Q: What are the starting sequences?

A: The target is an RCK N-terminal domain-containing protein from Bacillota: MEKSQEFILVSAPNKAGEEFIRQLIFKRISFVAIANNRVEQERLHELGCTNMILIDTRDEQTWIIPEFPVSKVFLFESSLNLCCRYLRICRTWTTESIYVITHSSNPRLIYKGLGADVVLHTNHHQVSFLISSIVS

The binder is a nanobody: QVQLQESGGGLVQAGGSLRLSCAASGISISGITLAWYRQTPGKQRERIAIIYANGRPFYVDSVKGRFTISRDDAKNTMYLQMNSLIPEDTAVYYCNLGAFIGGLYRKFWGRGTQVTVSS

Here is the predicted structure of the unmutated complex.
Amino acid sequence: MEKSQEFILVSAPNKAGEEFIRQLIFKRISFVAIANNRVEQERLHELGCTNMILIDTRDEQTWIIPEFPVSKVFLFESSLNLCCRYLRICRTWTTESIYVITHSSNPRLIYKGLGADVVLHTNHHQVSFLISSIVS
Amino acid sequence: QVQLQESGGGLVQAGGSLRLSCAASGISISGITLAWYRQTPGKQRERIAIIYANGRPFYVDSVKGRFTISRDDAKNTMYLQMNSLIPEDTAVYYCNLGAFIGGLYRKFWGRGTQVTVSS
């Protein structure tokens, strides 16, 4: 019997995102990582990610709807522009919540306007509280 | 402005069928991902089916094989065909979409339609 599995998407271009992924792996929570380029893809692979999608956020022909149903999306901010491009792409892939995790003073309203349901500011790499949003 | 209206709910005996409709107004559904959610008393609203702009559907395990989501972009309407209904399907069913309005993303929900499945 094959179950209909929804997958969490994670973009983790920074240390906080890497820590989140380590916690997902440790707790055996299924997810798919998004890589914007081959360097990021290699880094995520070294971290232990086995399921990844490679997307060039500046090439719309790479924005193919995933072959699996997407649940929640977690976007760890490295830059405003990249995060905004991810939002525009991922917003069409799911009706569920999209989280943006920022460590900067970037305007929260820009992300909310592009469809982020939750924008969280963190001053350090403690991201374990986000795991509770997944299990509930 | 943008409104979603569900219809087709009601009381039905176990094993029966219902077809829900979600008519959208104030926005074209073409190019938009659509979903059906349901909510039972005391529980969180859950997504049970999603249909992408390209027509590809996905379902949660509890309804897979019994429910069929579809869309008719020309009629600006989404459907949920519900077959082999069981009492556990009793819930309020909501349609959902999100879209950019004036450059800002907004989510829209219908008012819901009650489905009651008697044993």

Q: Where do they meet?

A: The nanobody covers target residues near the N-terminus, the loop from Ile65 to Ser71, the helix and loop from Leu87 to Ser97, and the stretch from Gly113 to Asp117. Numbering is sequential along each chain, without an antibody scheme. All structures and binding outcomes here are predictions, untested by experiment.

Q: The first candidate makes the binder substitution Tyr105→Lys in CDR3. What happens?

A: Tyr105 lies against the target's Arg91, Leu114 and Gly115, and its backbone hydrogen-bonds to that of Gly113. Predicted binding is reduced, and no reliable pose emerges. Lysine probably suffers from lacking a ring and bringing positive charge near Arg91.

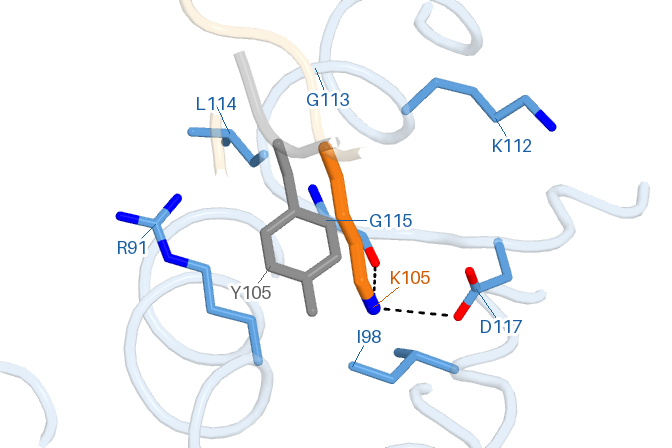
Tyr105→Lys near target Arg91, Gly113 and Leu114, with the old side chain gray, the new one orange and target residues blue. Here and below, any dashes link polar atoms that lie close in one sampled model; the discussion ignores those that don't recur across predictions.

Q: What about Tyr52→Asn, Leu104→Ile and Lys107→Asp together?

A: Tyr52, in CDR2, touches target Ile65 and Trp93 and hydrogen-bonds to the Trp93 backbone. In CDR3, Leu104 meets Gly113, while Lys107 forms a salt bridge with Asp117, close to Arg91. Predicted binding is greatly reduced, with the pose uncertain. Losing the ring or placing an acid opposite Asp117 could each explain it.

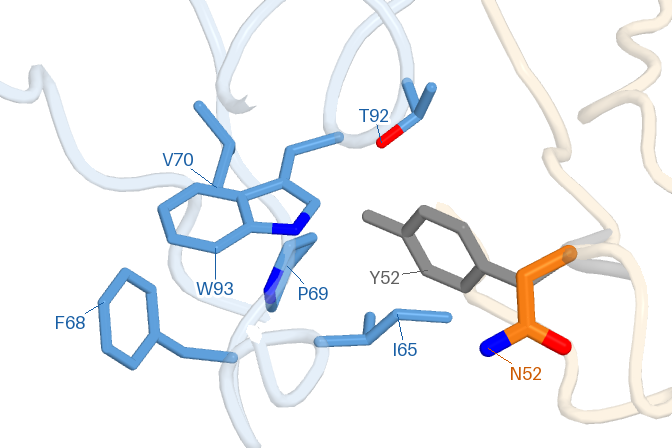
Tyr52→Asn, overlaid on the earlier design's pose, near target Ile65 and Trp93.

Q: And Thr33→Val, Ala53→Ser and Leu104→Ile?

A: Thr33, in CDR1, hydrogen-bonds to the target's Thr92 backbone, Ala53 has no consistent contact, and Leu104 meets Gly113. Predicted binding is improved, making this the best design so far. Val33 nestles against Thr92 and Thr95, Ser53 grazes Ile65, and Ile104 retains Gly113. Binder Asp61 gains a hydrogen bond to target Ser4. Nonpolar contact may suit position 33, though the three substitutions cannot be separated.

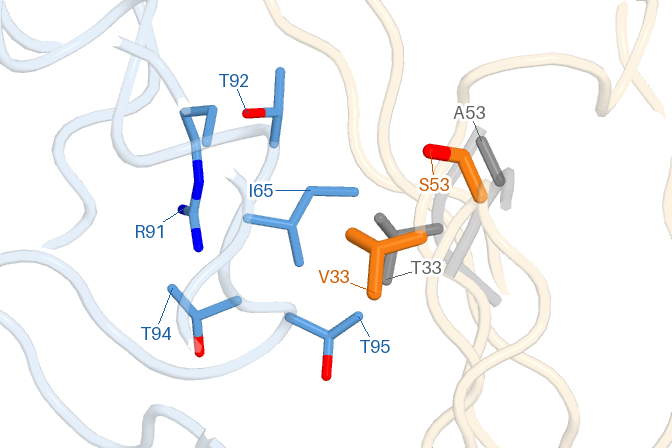
Thr33→Val and Ala53→Ser with target Ile65, Thr92 and Thr95.

Q: How does Tyr105→Leu fare on that design?

A: The tyrosine still rests on target Arg91, Leu114 and Gly115. Predicted binding is sharply reduced, and the binder cannot be placed confidently. Hydrophobicity alone seems insufficient, perhaps because a branched side chain cannot cover this patch as a flat ring does.

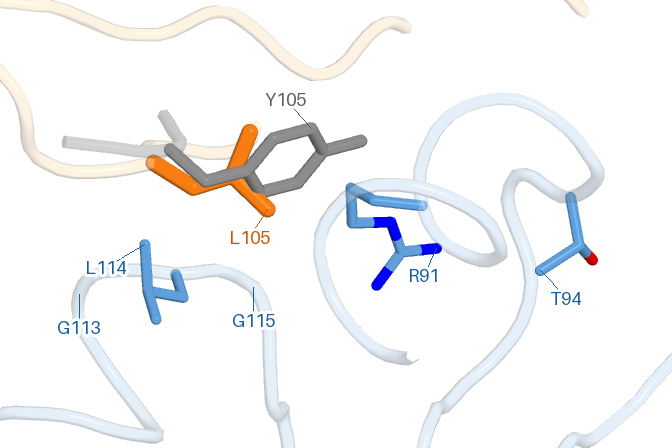
Tyr105→Leu beside target Arg91, Leu114 and Gly115.

Q: What if the substitution is Tyr105→Arg?

A: The same ring contacts are at stake. Predicted binding is strongly reduced, without a dependable pose. Arginine has a flat tip, but its charge may be repelled by the target's Arg91.

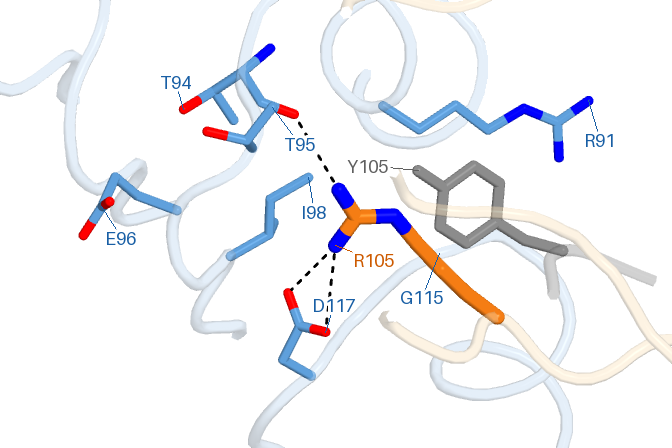
Tyr105→Arg near target Arg91, Gly115 and Asp117.

Q: What comes of Tyr52→Ala, Ile104→Phe and Tyr105→Glu?

A: Tyr52 touches target Ile65 and Trp93, bonding to the Val70 and Trp93 backbones. Ile104 meets Gly113, and Tyr105 covers the Arg91 patch. The candidate's predicted binding is greatly reduced, and its pose is unresolved. Glutamate could in principle pair with Arg91, but removing two rings probably outweighs any such gain.

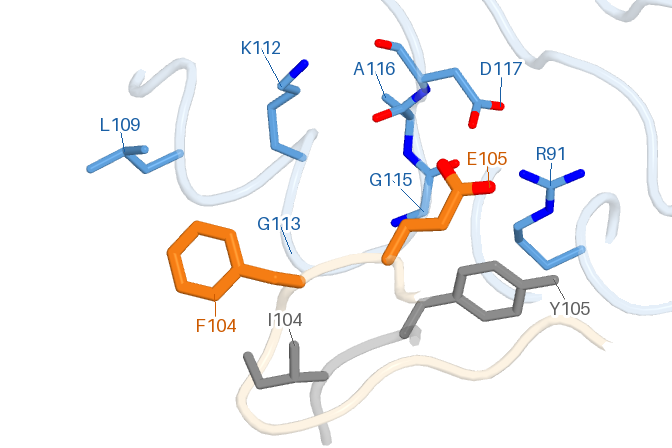
Tyr105→Glu and Ile104→Phe, overlaid on the earlier design's pose, near target Arg91 and Gly113.

Q: How about Tyr52→Lys, Phe100→Leu and Tyr105→Pro?

A: Both tyrosines have the contacts just described, and Phe100, in CDR3, leans on target Arg88, Arg91 and Leu114. Predicted binding is heavily reduced, with no trustworthy pose. Three rings disappear at once, and proline lacks the backbone NH that could bond to Gly113, so several causes are plausible.

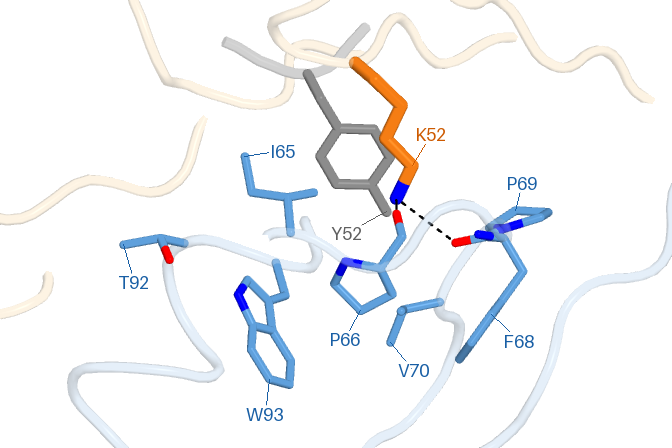
Tyr52→Lys near target Ile65, Val70 and Trp93.

Q: And Ser53→Tyr, Tyr59→Thr and Tyr105→Ile?

A: Ser53 and Tyr59 only brush target Ile65 and Ser4, respectively, whereas Tyr105 sits on the Arg91 patch. Here predicted binding is much reduced and the placement is uncertain. Given the leucine result, Ile105 is the likeliest cause, though it is not isolated.

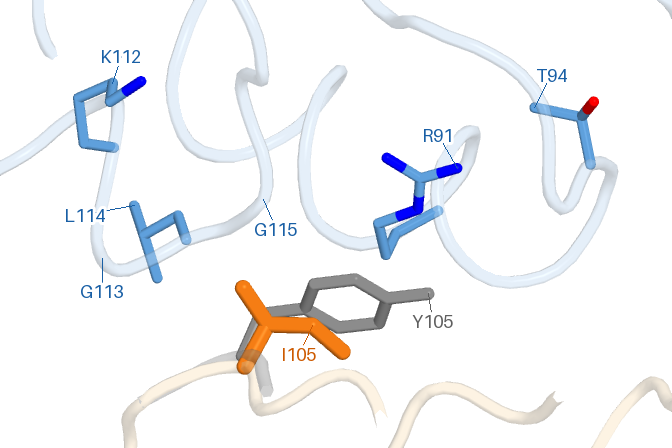
Tyr105→Ile beside target Arg91, Leu114 and Gly115.

Q: What do Phe100→Ser, Ile104→Phe and Tyr105→Trp do?

A: Phe100 contacts target Arg88, Arg91 and Leu114, Ile104 contacts Gly113, and Tyr105 contacts Arg91, Leu114 and Gly115. Predicted binding is reduced. Phe104 still meets Gly113, and Trp105 keeps Arg91, Gly115 and the backbone bond. However, Ser100 makes no lasting contact and Trp105 misses Leu114. A ring at 105 may preserve the pose, while uncovering Leu114 may explain the loss.

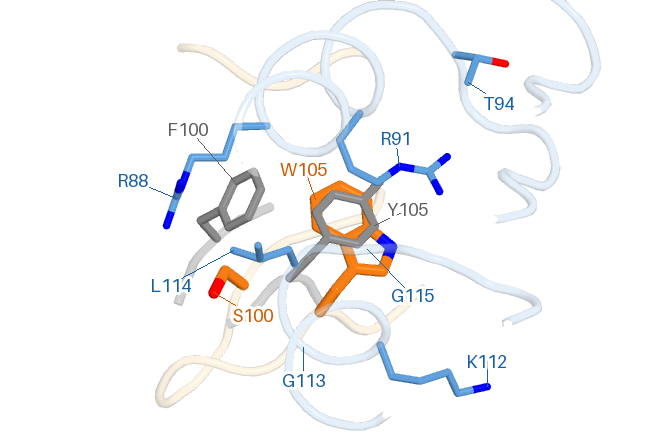
Tyr105→Trp and Phe100→Ser near target Arg88, Arg91 and Leu114.

Q: What about Leu34→Ala alone?

A: This CDR1 leucine only skims the target's Thr95. Predicted binding is essentially unchanged, and the substitution is not kept. Alanine skims Thr95 too, suggesting that this side chain contributes little to the interface.

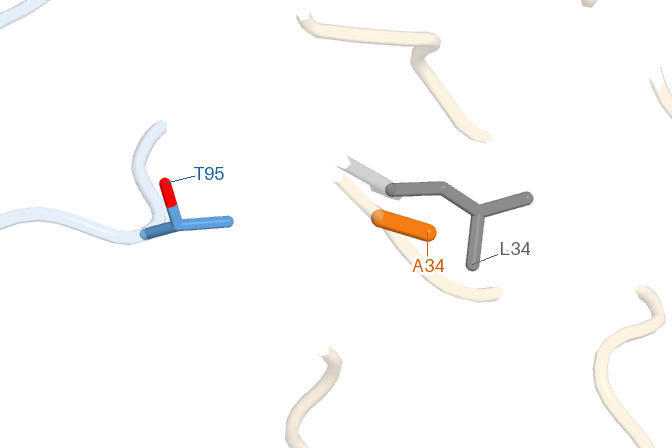
Leu34→Ala near target Thr95.

Q: How do Ser53→Glu, Phe58→Arg and Tyr105→Phe compare with the best design so far?

A: Ser53 grazes target Ile65, Phe58 in CDR2 rests on Phe68 and Pro69, and Tyr105 covers the Arg91 patch. Predicted binding is greatly reduced. Glu53 has no stable contact. Arg58 keeps Pro69 and bonds to the Glu67 backbone, but loses Phe68. Phe105 keeps Arg91, Gly115 and the backbone bond, but loses Leu114. New charges beside a largely nonpolar loop may be responsible, although no substitution is isolated.

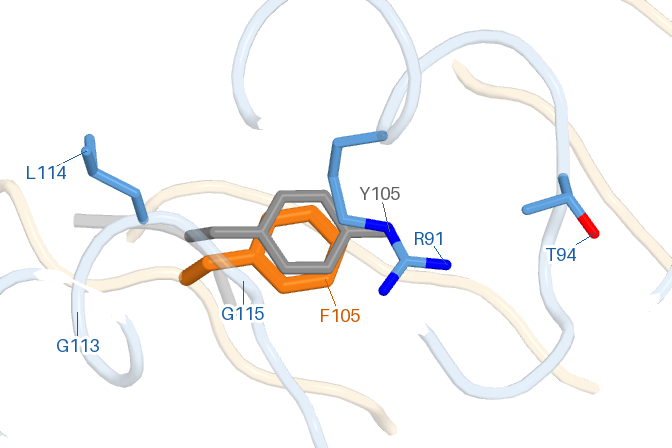
Tyr105→Phe beside target Arg91, Leu114 and Gly115.

Q: What happens with Pro57→Ala?

A: Pro57, in CDR2, has no regular contact with the target. Predicted binding is improved, and this becomes the best design so far. Alanine makes no regular contact either, and binder Val33 loses its contact with Thr92, so the contacts do not explain the gain. Removing proline might let the backbone settle more favorably.

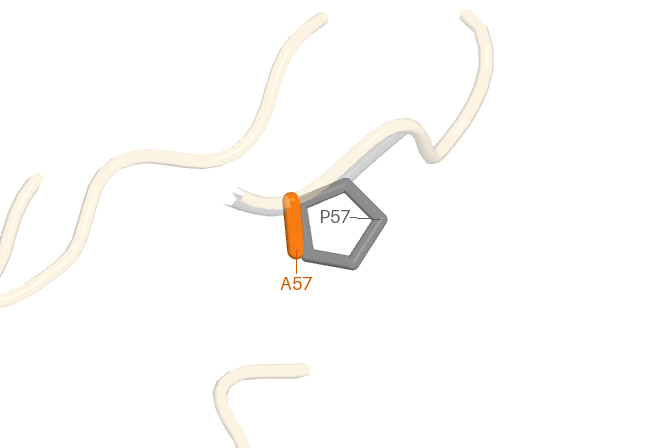
Pro57→Ala, with no target residue close enough to draw.

Q: On that design, what about Arg56→Gln, Phe100→Tyr and Tyr105→Phe?

A: Arg56 lightly touches target Glu67, Phe100 meets Arg88, Arg91 and Leu114, and Tyr105 meets Arg91, Leu114 and Gly115. With these, predicted binding is improved, and all three carry forward. Gln56 brushes Pro66 and Glu67. Tyr100 leaves the arginines but touches Leu114 and hydrogen-bonds to its backbone. Phe105 keeps all the tyrosine's contacts, and binder Val33 regains Thr92. The added hydrogen bond may help, but credit belongs to the set. Phe105 evidently can be accommodated, which casts suspicion on its earlier companions, Glu53 and Arg58.

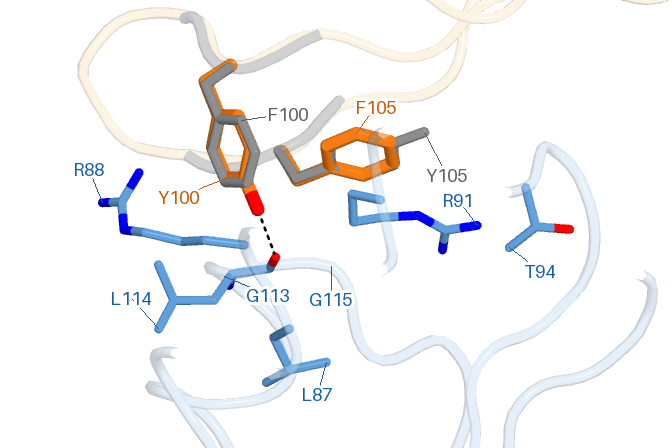
Tyr105→Phe and Phe100→Tyr near target Arg88, Arg91 and Leu114.

Q: What follows from Tyr52→Ile, Phe58→Tyr and Lys107→Ser?

A: Tyr52 now bonds to the target backbone at Phe68, Val70 and Trp93, besides touching Ile65 and Trp93. Phe58 lies along Glu67, Phe68 and Pro69, and Lys107 pairs with Asp117. Predicted binding is steeply reduced, leaving no credible pose. Isoleucine has no hydroxyl and serine cannot form a salt bridge, so either could matter more than the modest change at 58.

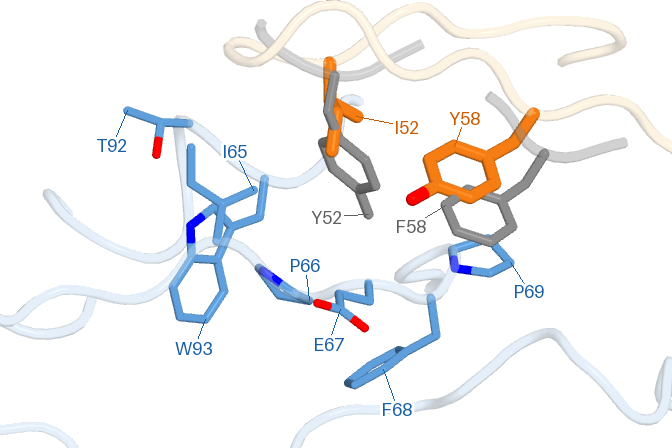
Tyr52→Ile and Phe58→Tyr near target Ile65, Phe68, Pro69 and Trp93.

Q: And Val33→Asn, Asn54→Leu and Asn96→Gln?

A: Val33 sits against target Thr92 and Thr95, Asn54 in CDR2 touches Ile65, and Asn96 in CDR3 grazes Thr95. Predicted binding is greatly reduced. Asn33 trades its packing for a hydrogen bond to the Thr92 backbone, Leu54 loses Ile65, and Gln96 still grazes Thr95. Binder Tyr37 also stops packing against Thr95, so a looser fit there may contribute.

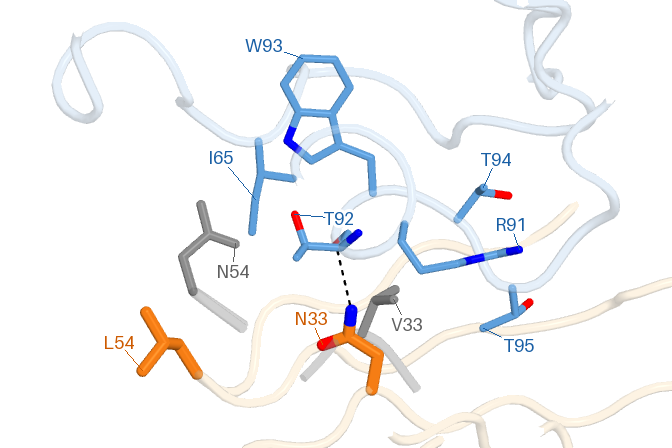
Val33→Asn and Asn54→Leu near target Ile65, Thr92 and Thr95.

Q: What about Val33→Ile, Leu34→Ile and Asn54→Asp?

A: Val33 meets target Thr92 and Thr95, Leu34 skims Thr95, and Asn54 meets Ile65. This candidate's predicted binding is sharply reduced. Ile33 contacts Trp93 instead, Ile34 has no consistent contact, and Asp54 retains Ile65. Binder Tyr37 loses its packing and backbone hydrogen bond with Thr95. Extra bulk at 33 may displace Thr95, though the other substitutions could contribute.

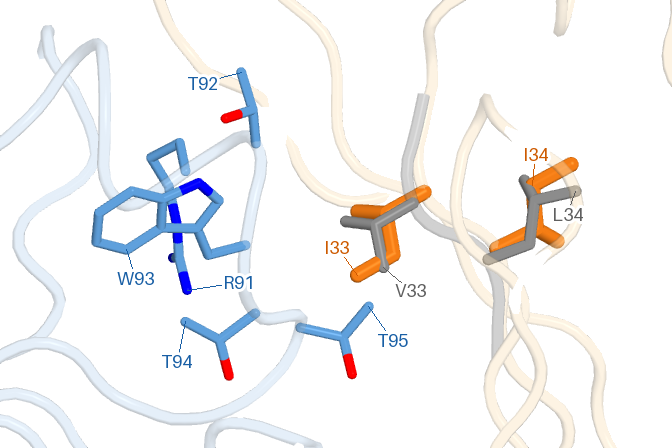
Val33→Ile and Leu34→Ile near target Thr92, Trp93 and Thr95.

Q: How do Tyr52→Met, Asn54→Trp and Phe105→Tyr fare?

A: Tyr52 touches target Ile65 and Trp93 and makes its backbone hydrogen bonds, Asn54 touches Ile65, and Phe105 covers the Arg91 patch. Predicted binding is strongly reduced. Met52 retains only its packing with Trp93, while Trp54 meets Ile65. Tyr105 keeps the existing contacts and adds a hydrogen bond to Arg91. Since earlier designs accommodate Tyr105, the loss probably arises in CDR2.

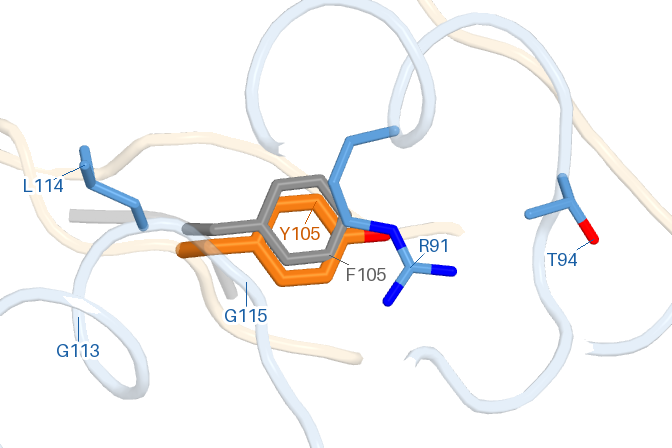
Phe105→Tyr beside target Arg91, Leu114 and Gly115.

Q: Which design is best overall?

A: The one carrying Thr33→Val, Ala53→Ser, Arg56→Gln, Pro57→Ala, Phe100→Tyr, Leu104→Ile and Tyr105→Phe. Its predicted binding is greatly improved over the start, and its interface is modelled with confidence.

Its sequence is: QVQLQESGGGLVQAGGSLRLSCAASGISISGIVLAWYRQTPGKQRERIAIIYSNGQAFYVDSVKGRFTISRDDAKNTMYLQMNSLIPEDTAVYYCNLGAYIGGIFRKFWGRGTQVTVSS

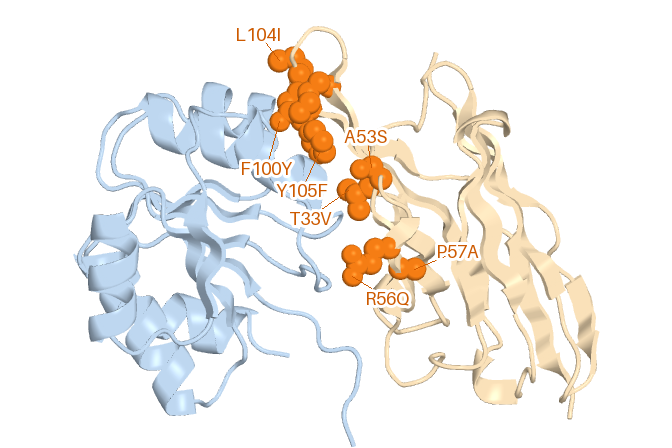
The final complex, with the target pale blue, the binder pale orange and side chains that differ from the start as orange spheres.

Q: What does this target want from a binder?

A: The predictions favor tyrosine or phenylalanine at binder position 105, lying across target Arg91, Leu114 and Gly115 with a backbone bond to Gly113. Lysine, arginine and leucine each reduce predicted binding there on their own. Alanine is favored over proline at 57.

Evidence from combined substitutions is less certain. It favors Tyr52 for both packing and backbone hydrogen bonds, a ring at 100 against target Leu114, Phe58 along Phe68 and Pro69, compact Val33 against Thr92 and Thr95, Asn54 by Ile65, and Lys107 opposite Asp117. Framework Tyr37 and Arg47, never varied, supply polar contacts to target Thr95, with Tyr37 also bonding to Glu96 and Arg47 pairing with Glu6.

The predictions argue against stripping away the aromatic rings, adding charged side chains in CDR2, or disturbing the close fit around the target's Thr95.